Student: The target is bacterial large ribosomal subunit protein bL9.

Target sequence: MSKTKLILTDNVVGLGSESDMVEVASGYARNFLLPQGRAIPASAGNERYLDSLKKKRAQREFQEQQNMQALKESLDKLPPLVITVKTGEGGKMFGSVTVGMICDEMKNQFDVELDKRKVALEKSIRDLGPHEVELKLHGDINGTLKVKVESENPLPEPEEIAAEEAKKQEPAAEEAKAEDA

Starting binder: SRREELKRIERTLEGIYTNLAVMRIKLLMLLQKVPGDDEMERKIQKAIKKVEKDQKIVEELQRIVKELL

Here is the predicted structure of the unmutated complex.
């Protein structure tokens, strides 16, 4: 059985990756790989071409990793995603927060579309308060999405209400005094 | 009060910072959708770098406001 040495120009399952030098049956090379442009003959000129392909591949992979690290950093800089849920007696949640709800609220609040398959949530969130949800970005690079689950009918603290009302009145009074003077 | 006005400015800066972070995220996600268009990729990368500069400026402003509090 005669064999032919080729350099792959594309990933071929069961044979190798782009830039790999392989030996295959001559019929397979002649009738399949070469006509489809999935490989080129192994020669000195093609070795320089192979080196060029390896460099382009490495540069693209490096750039993709840098972009995903930047995405991870940008996610850390977001405020928590606020998801409001209904609660019943005693402040217990009706239902749970799912991956679908998280993706919907990311689109609603930040106009960012998340792929549901990239959200690593093993169990639906059933508790109020802050949570961290991992996002699968690229390879081993994961990001963290901060999620805060709040009740639709929270009871405001009396001290916070009084402070907020004082702030509203205080700025208006200061502006009025400045204008009169 | 002066302290209350500085806190309002601080919250405004937090909002601006959040918008810049969202913008950077959206640009990075857009970059994933335009492989093979070298000119578009370059323009998006340039925009991302400008947003990063703006984030650093906002960080410095936040630092100044905290010093005034």
């Amino acid at each position: 059985m005669s064999k032919t040495k080729l350099i792959l120009t594309d990933n071929v399952v069961g044979l190798g990756s782009e830039s790999d030098m392989v030996e295959v049956a001559s019929g397979y090379a002649r009738n399949f790989l070469l006509p489809q442009g999935r490989a080129i003959p192994a020669s000195a000129g093609n070795e320089r071409y192979l080196d060029s392909l390896k460099k382009k591949r490495a540069q693209r992979e490096f750039q993709e990793q840098q972009n995903m690290q930047a995405l991870k950093e940008s996610l850390d800089k977001l405020p928590p995603l606020v998801i409001t849920v209904k609660t019943g007696e005693g402040g217990k949640m009706f239902g749970s927060v799912t991956v679908g709800m998280i993706c919907d609220e990311m689109k609603n609040q930040f106009d960012v579309e998340l792929d549901k398959r990239k959200v690593a949530l093993e169990k639906s969130i059933r508790d109020l308060g802050p949570h961290e949800v991992e996002l699968k970005l690229h390879g081993d690079i994961n990001g963290t999405l901060k999620v805060k689950v709040e009740s639709e009918n929270p009871l405001p603290e009396p001290e916070e209400i009084a402070a907020e009302e004082a702030k509203k009145q205080e700025p208006a009074a200061e502006e009025a005094k400045a204008e009169d003077a | 009060s002066r302290r209350e006005e500085l806190k309002r400015i601080e919250r405004t800066l937090e909002g601006i910072y959040t918008n810049l972070a969202v913008m950077r995220i959206k640009l990075l996600m857009l970059l994933q959708k335009v492989p093979g268009d070298d000119e578009m990729e370059r323009k998006i990368q340039k925009a991302i770098k400008k947003v990063e500069k703006d984030q650093k400026i906002v960080e410095e402003l936040q630092r100044i406001v905290k010093e005034l509090l």

All structures and outcomes here come from computational prediction, not from an assay.

What do p.Ile25Leu and p.Leu28Gln do to the binder?

Tutor: Together they are predicted to be deleterious. In the binder's first helix, Ile25 nestles among target Leu71, Ser74, Leu75, Leu78 and Val112, and leucine there loses Leu71. Gln28 keeps target Ala70 and Leu71 but loses Asn67. This largely hydrophobic patch may dislike the altered shape, the added polarity or both.

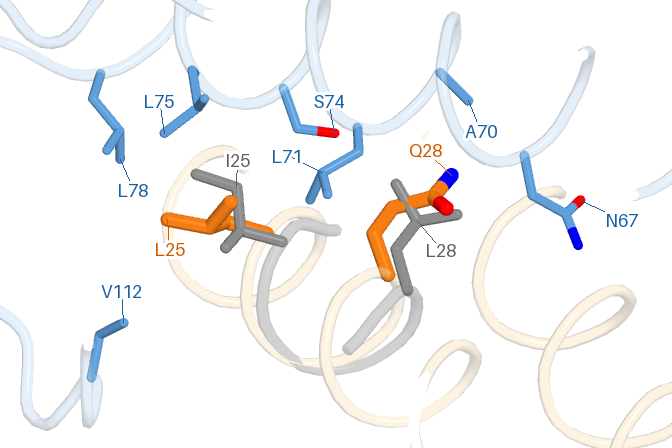
Substitutions p.Ile25Leu and p.Leu28Gln near target Ala70, Leu71 and Leu78, with old side chains gray, new ones orange and target residues blue. Only one of the repeated predictions is pictured each time, with dashes for its possible hydrogen bonds; the discussion ignores those that don't recur across predictions.

Student: What about p.Glu4Asp with p.Ile25Val?

Tutor: The pair is predicted to be neutral and is not kept. Position 4 stays off the target. The shorter Val25 loses target Val112 but retains Leu71, and binder Lys26 picks up Val112, perhaps compensating.

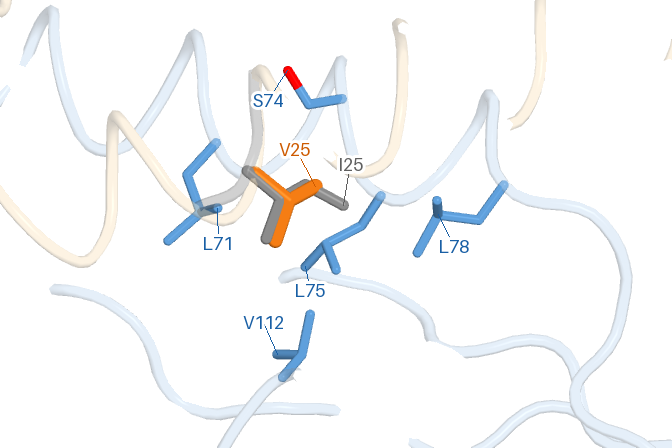
Substitution p.Ile25Val beside target Leu71, Leu78 and Val112.

Student: And p.Arg11Gln with p.Gln32Ser?

Tutor: These are predicted to be harmless, though the parent sequence stays. Neither residue at 11 engages the target. Serine at 32 gives up glutamine's contact with target Met68, which suggests that contact is dispensable.

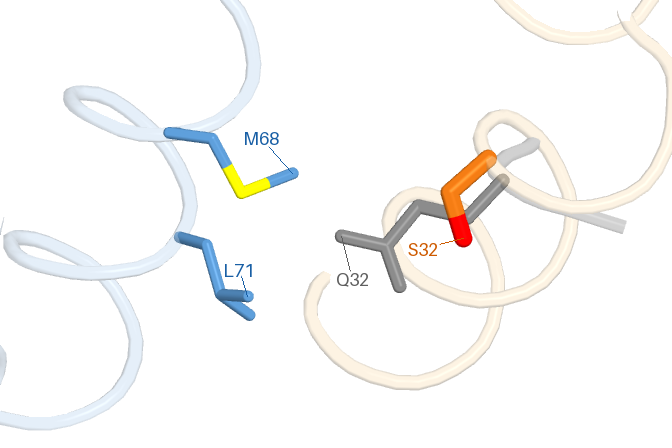
Substitution p.Gln32Ser near target Met68 and Leu71.

Student: How does the design with p.Ala21Val and p.Gln45Asn fare?

Tutor: It comes out ahead in the prediction and becomes the parent sequence. Ala21 meets only target Lys77, whereas valine's extra methyl groups also reach Ser74 and Leu78. In the second helix, Asn45 loses glutamine's hydrogen bond to target Asn67. Fuller packing at 21 is the likelier source of the gain, though the substitutions are not separated.

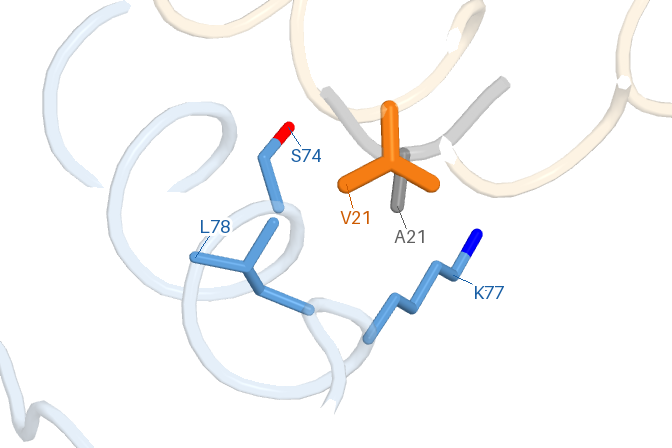
Substitution p.Ala21Val against target Ser74, Lys77 and Leu78.

Student: What happens with p.Leu28Val and p.Gln55Ala?

Tutor: The prediction puts them behind the parent sequence. Val28 still meets target Asn67 and Leu71 but no longer Ala70, and Ala55 loses a faint contact with target Lys77. Position 28 may need leucine's reach, and valine also suits a helix less well.

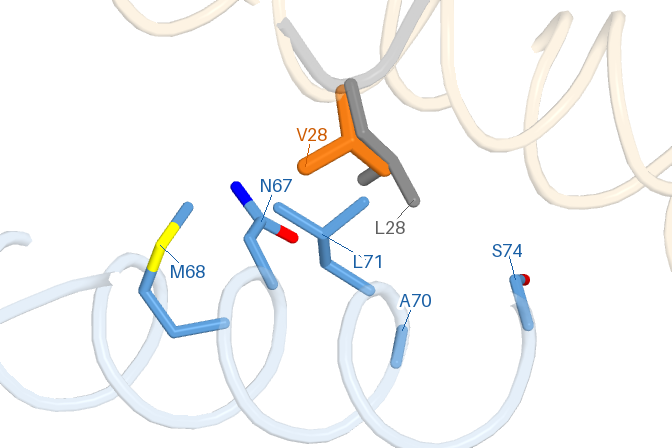
Substitution p.Leu28Val facing target Asn67, Ala70 and Leu71.

Student: And p.Met29Gln with p.Asn45Tyr?

Tutor: This pair is predicted to be beneficial, and both carry forward. Position 29 trades nonpolar contact with target Val112 for a hydrogen bond to the backbone of target Glu113, in a loop. Where Asn45 only grazes the target, tyrosine lies against Gln63 and Asn67 and hydrogen-bonds to both. Binder Arg24 also regains a salt bridge to target Glu73. Any of these could contribute.

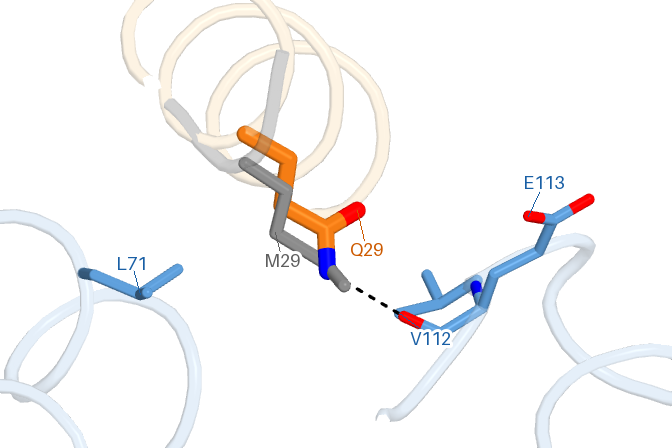
Substitution p.Met29Gln near target Val112 and Glu113.

Student: Do p.Arg42Lys and p.Gln62Met matter?

Tutor: They are predicted to be neutral, so neither is adopted. Both sit in the second helix, with no lasting hold on the target before or after.

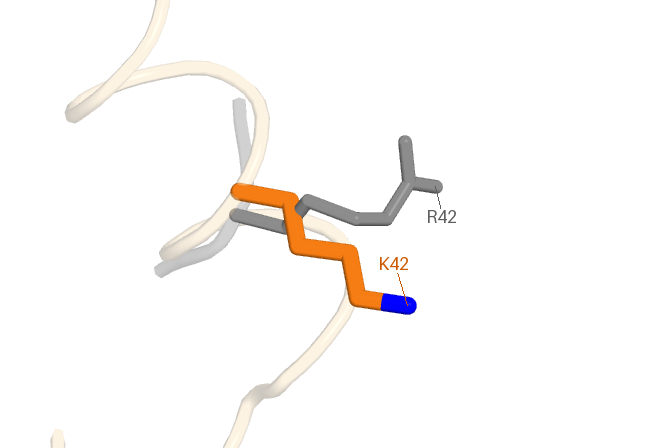
Substitution p.Arg42Lys, with no target residue close enough to draw.

Student: What if p.Ile25Val comes with p.Glu41Asp?

Tutor: That design falls behind in the prediction. Val25 now loses target Leu78, the shorter Asp41 drops glutamate's salt bridge to target Arg60, and the bridge from binder Arg24 to target Glu73 goes too. A new one from binder Lys33 to target Glu113 apparently cannot compensate. Since Val25 is tolerated in the earlier design, the cost may lie with Asp41 or the changed surroundings.

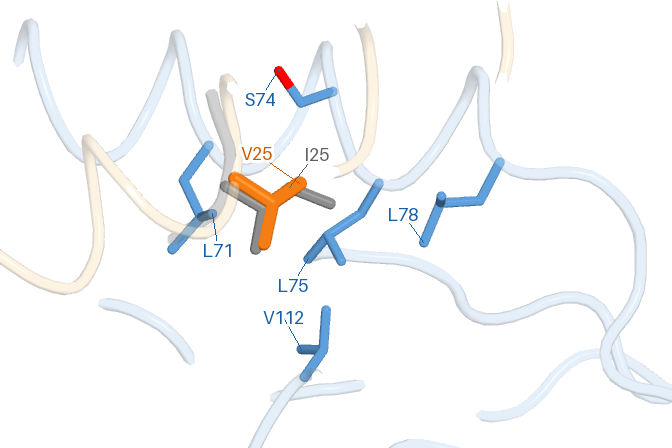
Substitution p.Ile25Val among target Leu71, Ser74, Leu78 and Val112.

Student: How about p.Pro35Lys and p.Glu67Ala?

Tutor: The prediction is essentially unchanged, as is the parent sequence. In the binder's loop, position 35 swaps a glancing contact with target Arg60 for one with Glu64. Binder position 67 stays clear of the target.

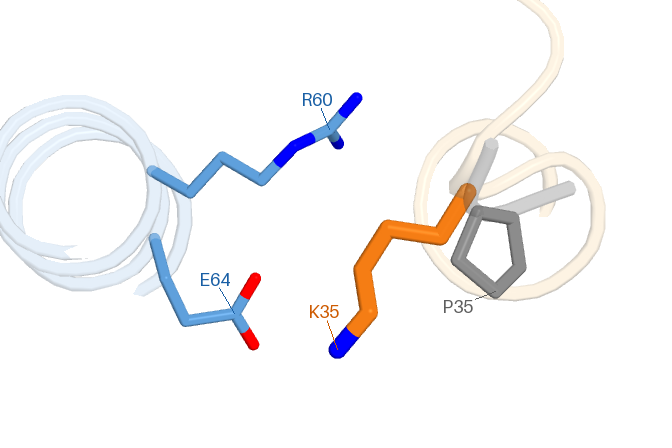
Substitution p.Pro35Lys near target Arg60 and Glu64.

Student: And p.Asp38Thr with p.Tyr45Leu?

Tutor: They are predicted to be harmless but are not retained. Thr38 loses aspartate's salt bridge to target Arg60. Leu45 still rests against target Gln63 without tyrosine's hydrogen bonds, while binder Leu31 settles against target Asn67. Nonpolar contact may therefore stand in for those bonds.

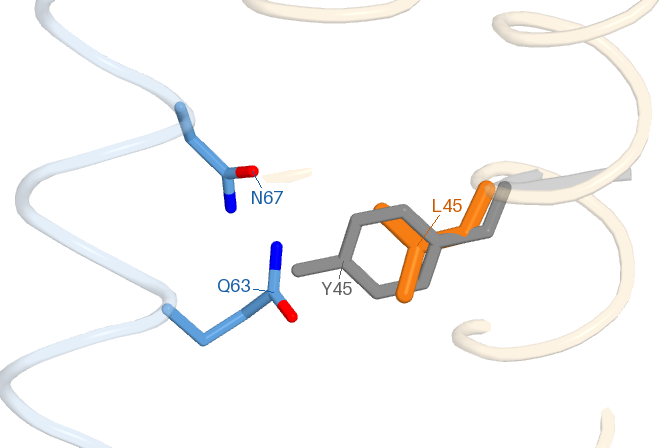
Substitution p.Tyr45Leu beside target Gln63 and Asn67.

Student: What comes of p.Met23Arg and p.Gln55Met?

Tutor: They are predicted to be helpful and join the parent sequence. Position 23 engages the target as neither residue, and Met55 adds only a light touch on target Lys77. Binder Glu59, however, gains a salt bridge to that lysine. The effect may be indirect, and the contacts do not show which substitution is responsible.

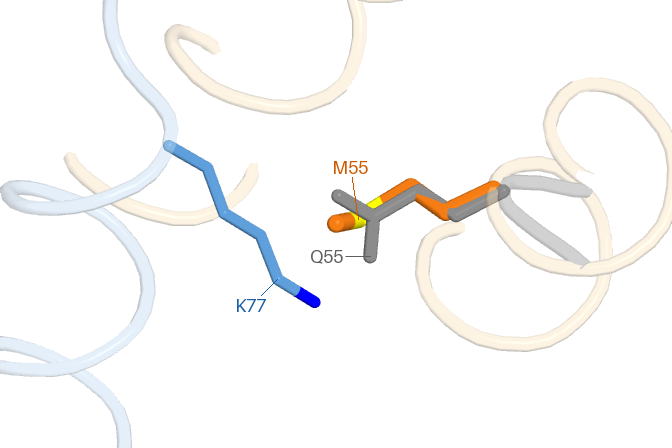
Substitution p.Gln55Met near target Lys77.

Student: What about p.Glu4Arg with p.Gln62Met?

Tutor: This design is predicted to be neutral and is set aside. Both positions remain outside the interface, which probably explains why even a charge reversal goes unnoticed.

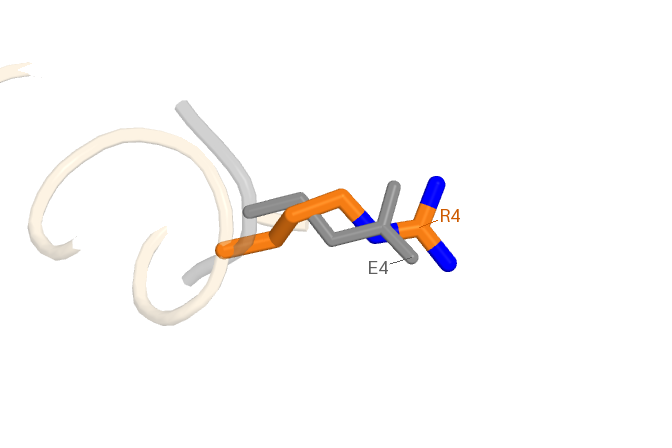
Substitution p.Glu4Arg, with no target residue near enough to show.

Student: And p.Val21Ala with p.Leu31Met?

Tutor: These are predicted to be strongly deleterious. Alanine only skims target Ser74, Lys77 and Leu78, where valine sits snugly. Met31, like leucine, just brushes target Asn67, but binder Tyr45 loses its hydrogen bonds to target Gln63 and Asn67. Together with the earlier gain, this points to valine at 21, although Met31 may share the blame.

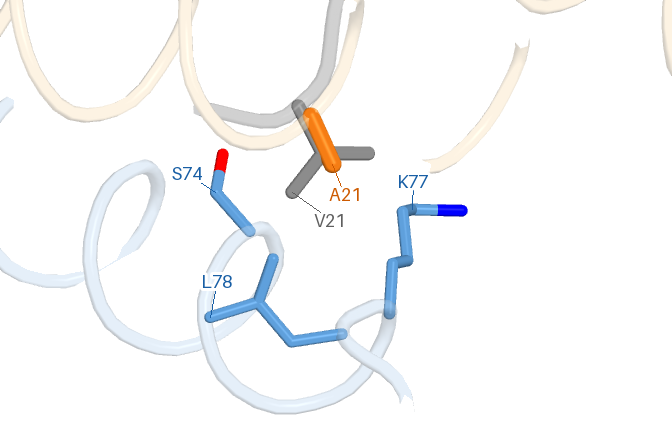
Substitution p.Val21Ala opposite target Ser74, Lys77 and Leu78.

Student: How do p.Lys26Ser and p.Gln32Leu compare?

Tutor: They come out behind in the prediction. Lys26 lies along target Asp111, forming a salt bridge and a hydrogen bond to its backbone, while short, uncharged serine hardly reaches it. Leu32 preserves the contact with target Met68, so losing the lysine is the more plausible cause.

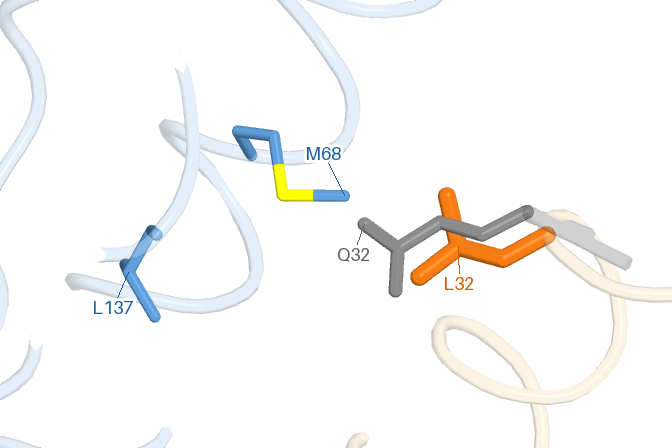
Substitution p.Gln32Leu near target Met68 and Leu137.

Student: What do p.Leu28His and p.Leu31Phe give?

Tutor: The combination is predicted to be harmful. His28 keeps leucine's neighbors and adds hydrogen bonding to target Asn67, against which Phe31 now presses. Yet binder Arg24 loses target Ala70, and binder Tyr45 loses target Gln63. The new rings may disturb the surrounding fit.

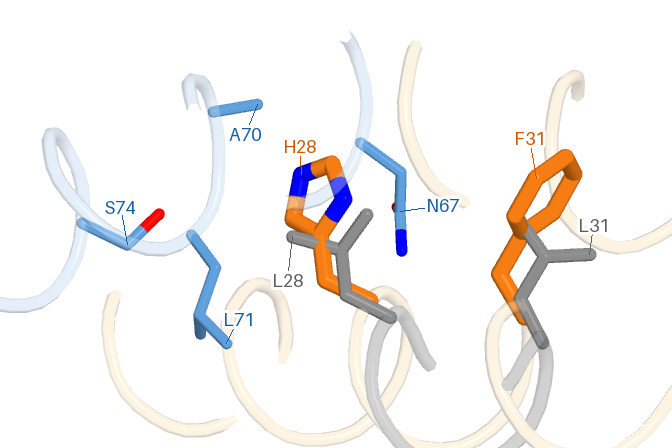
Substitutions p.Leu28His and p.Leu31Phe near target Asn67, Ala70 and Leu71.

Student: Which design is best overall?

Tutor: The one carrying p.Ala21Val, p.Met23Arg, p.Met29Gln, p.Gln45Tyr and p.Gln55Met relative to the start. It comes out far ahead of the starting binder, with a confidently predicted interface.

Final binder: SRREELKRIERTLEGIYTNLVVRRIKLLQLLQKVPGDDEMERKIYKAIKKVEKDMKIVEELQRIVKELL

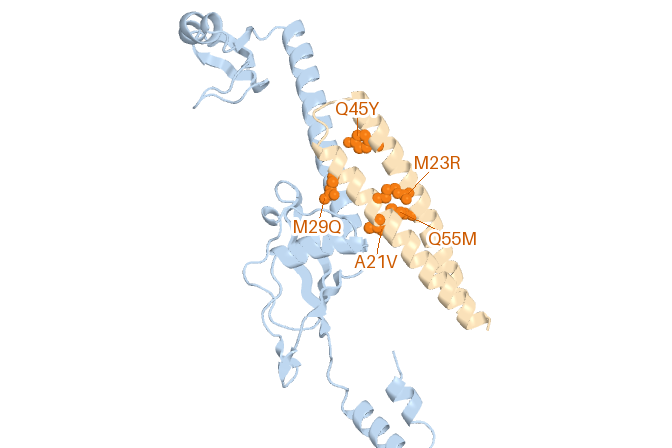
The final complex, with the target pale blue, the binder pale orange and side chains that differ from the start as orange spheres.

Student: What does this target want from a binder?

Tutor: The predictions favor an aliphatic core on the binder's first helix: Val21 against target Ser74, Lys77 and Leu78, Ile25 between target Leu71, Leu78 and Val112, and Leu28 over target Asn67, Ala70 and Leu71. Binder Tyr17, Thr18 and Val22 extend it to target Lys77, Pro79 and Phe110, though they are never varied.

Around that core, the favored design pairs opposite charges: binder Lys26 with target Asp111, Arg24 with target Glu73, and Glu59 with target Lys77. Binder Gln29 hydrogen-bonds to the target's loop backbone, and a sizable side chain at 45, tyrosine or leucine, covers target Gln63.

Because substitutions come in pairs, individual blame is inferred. Still, the predictions argue against shrinking Val21 or Lys26, putting leucine at 25, or replacing Leu28 with something shorter or more polar. Valine at 25 is tolerated only in one setting, while changes at binder positions 4, 11, 42, 62 and 67 make little predicted difference.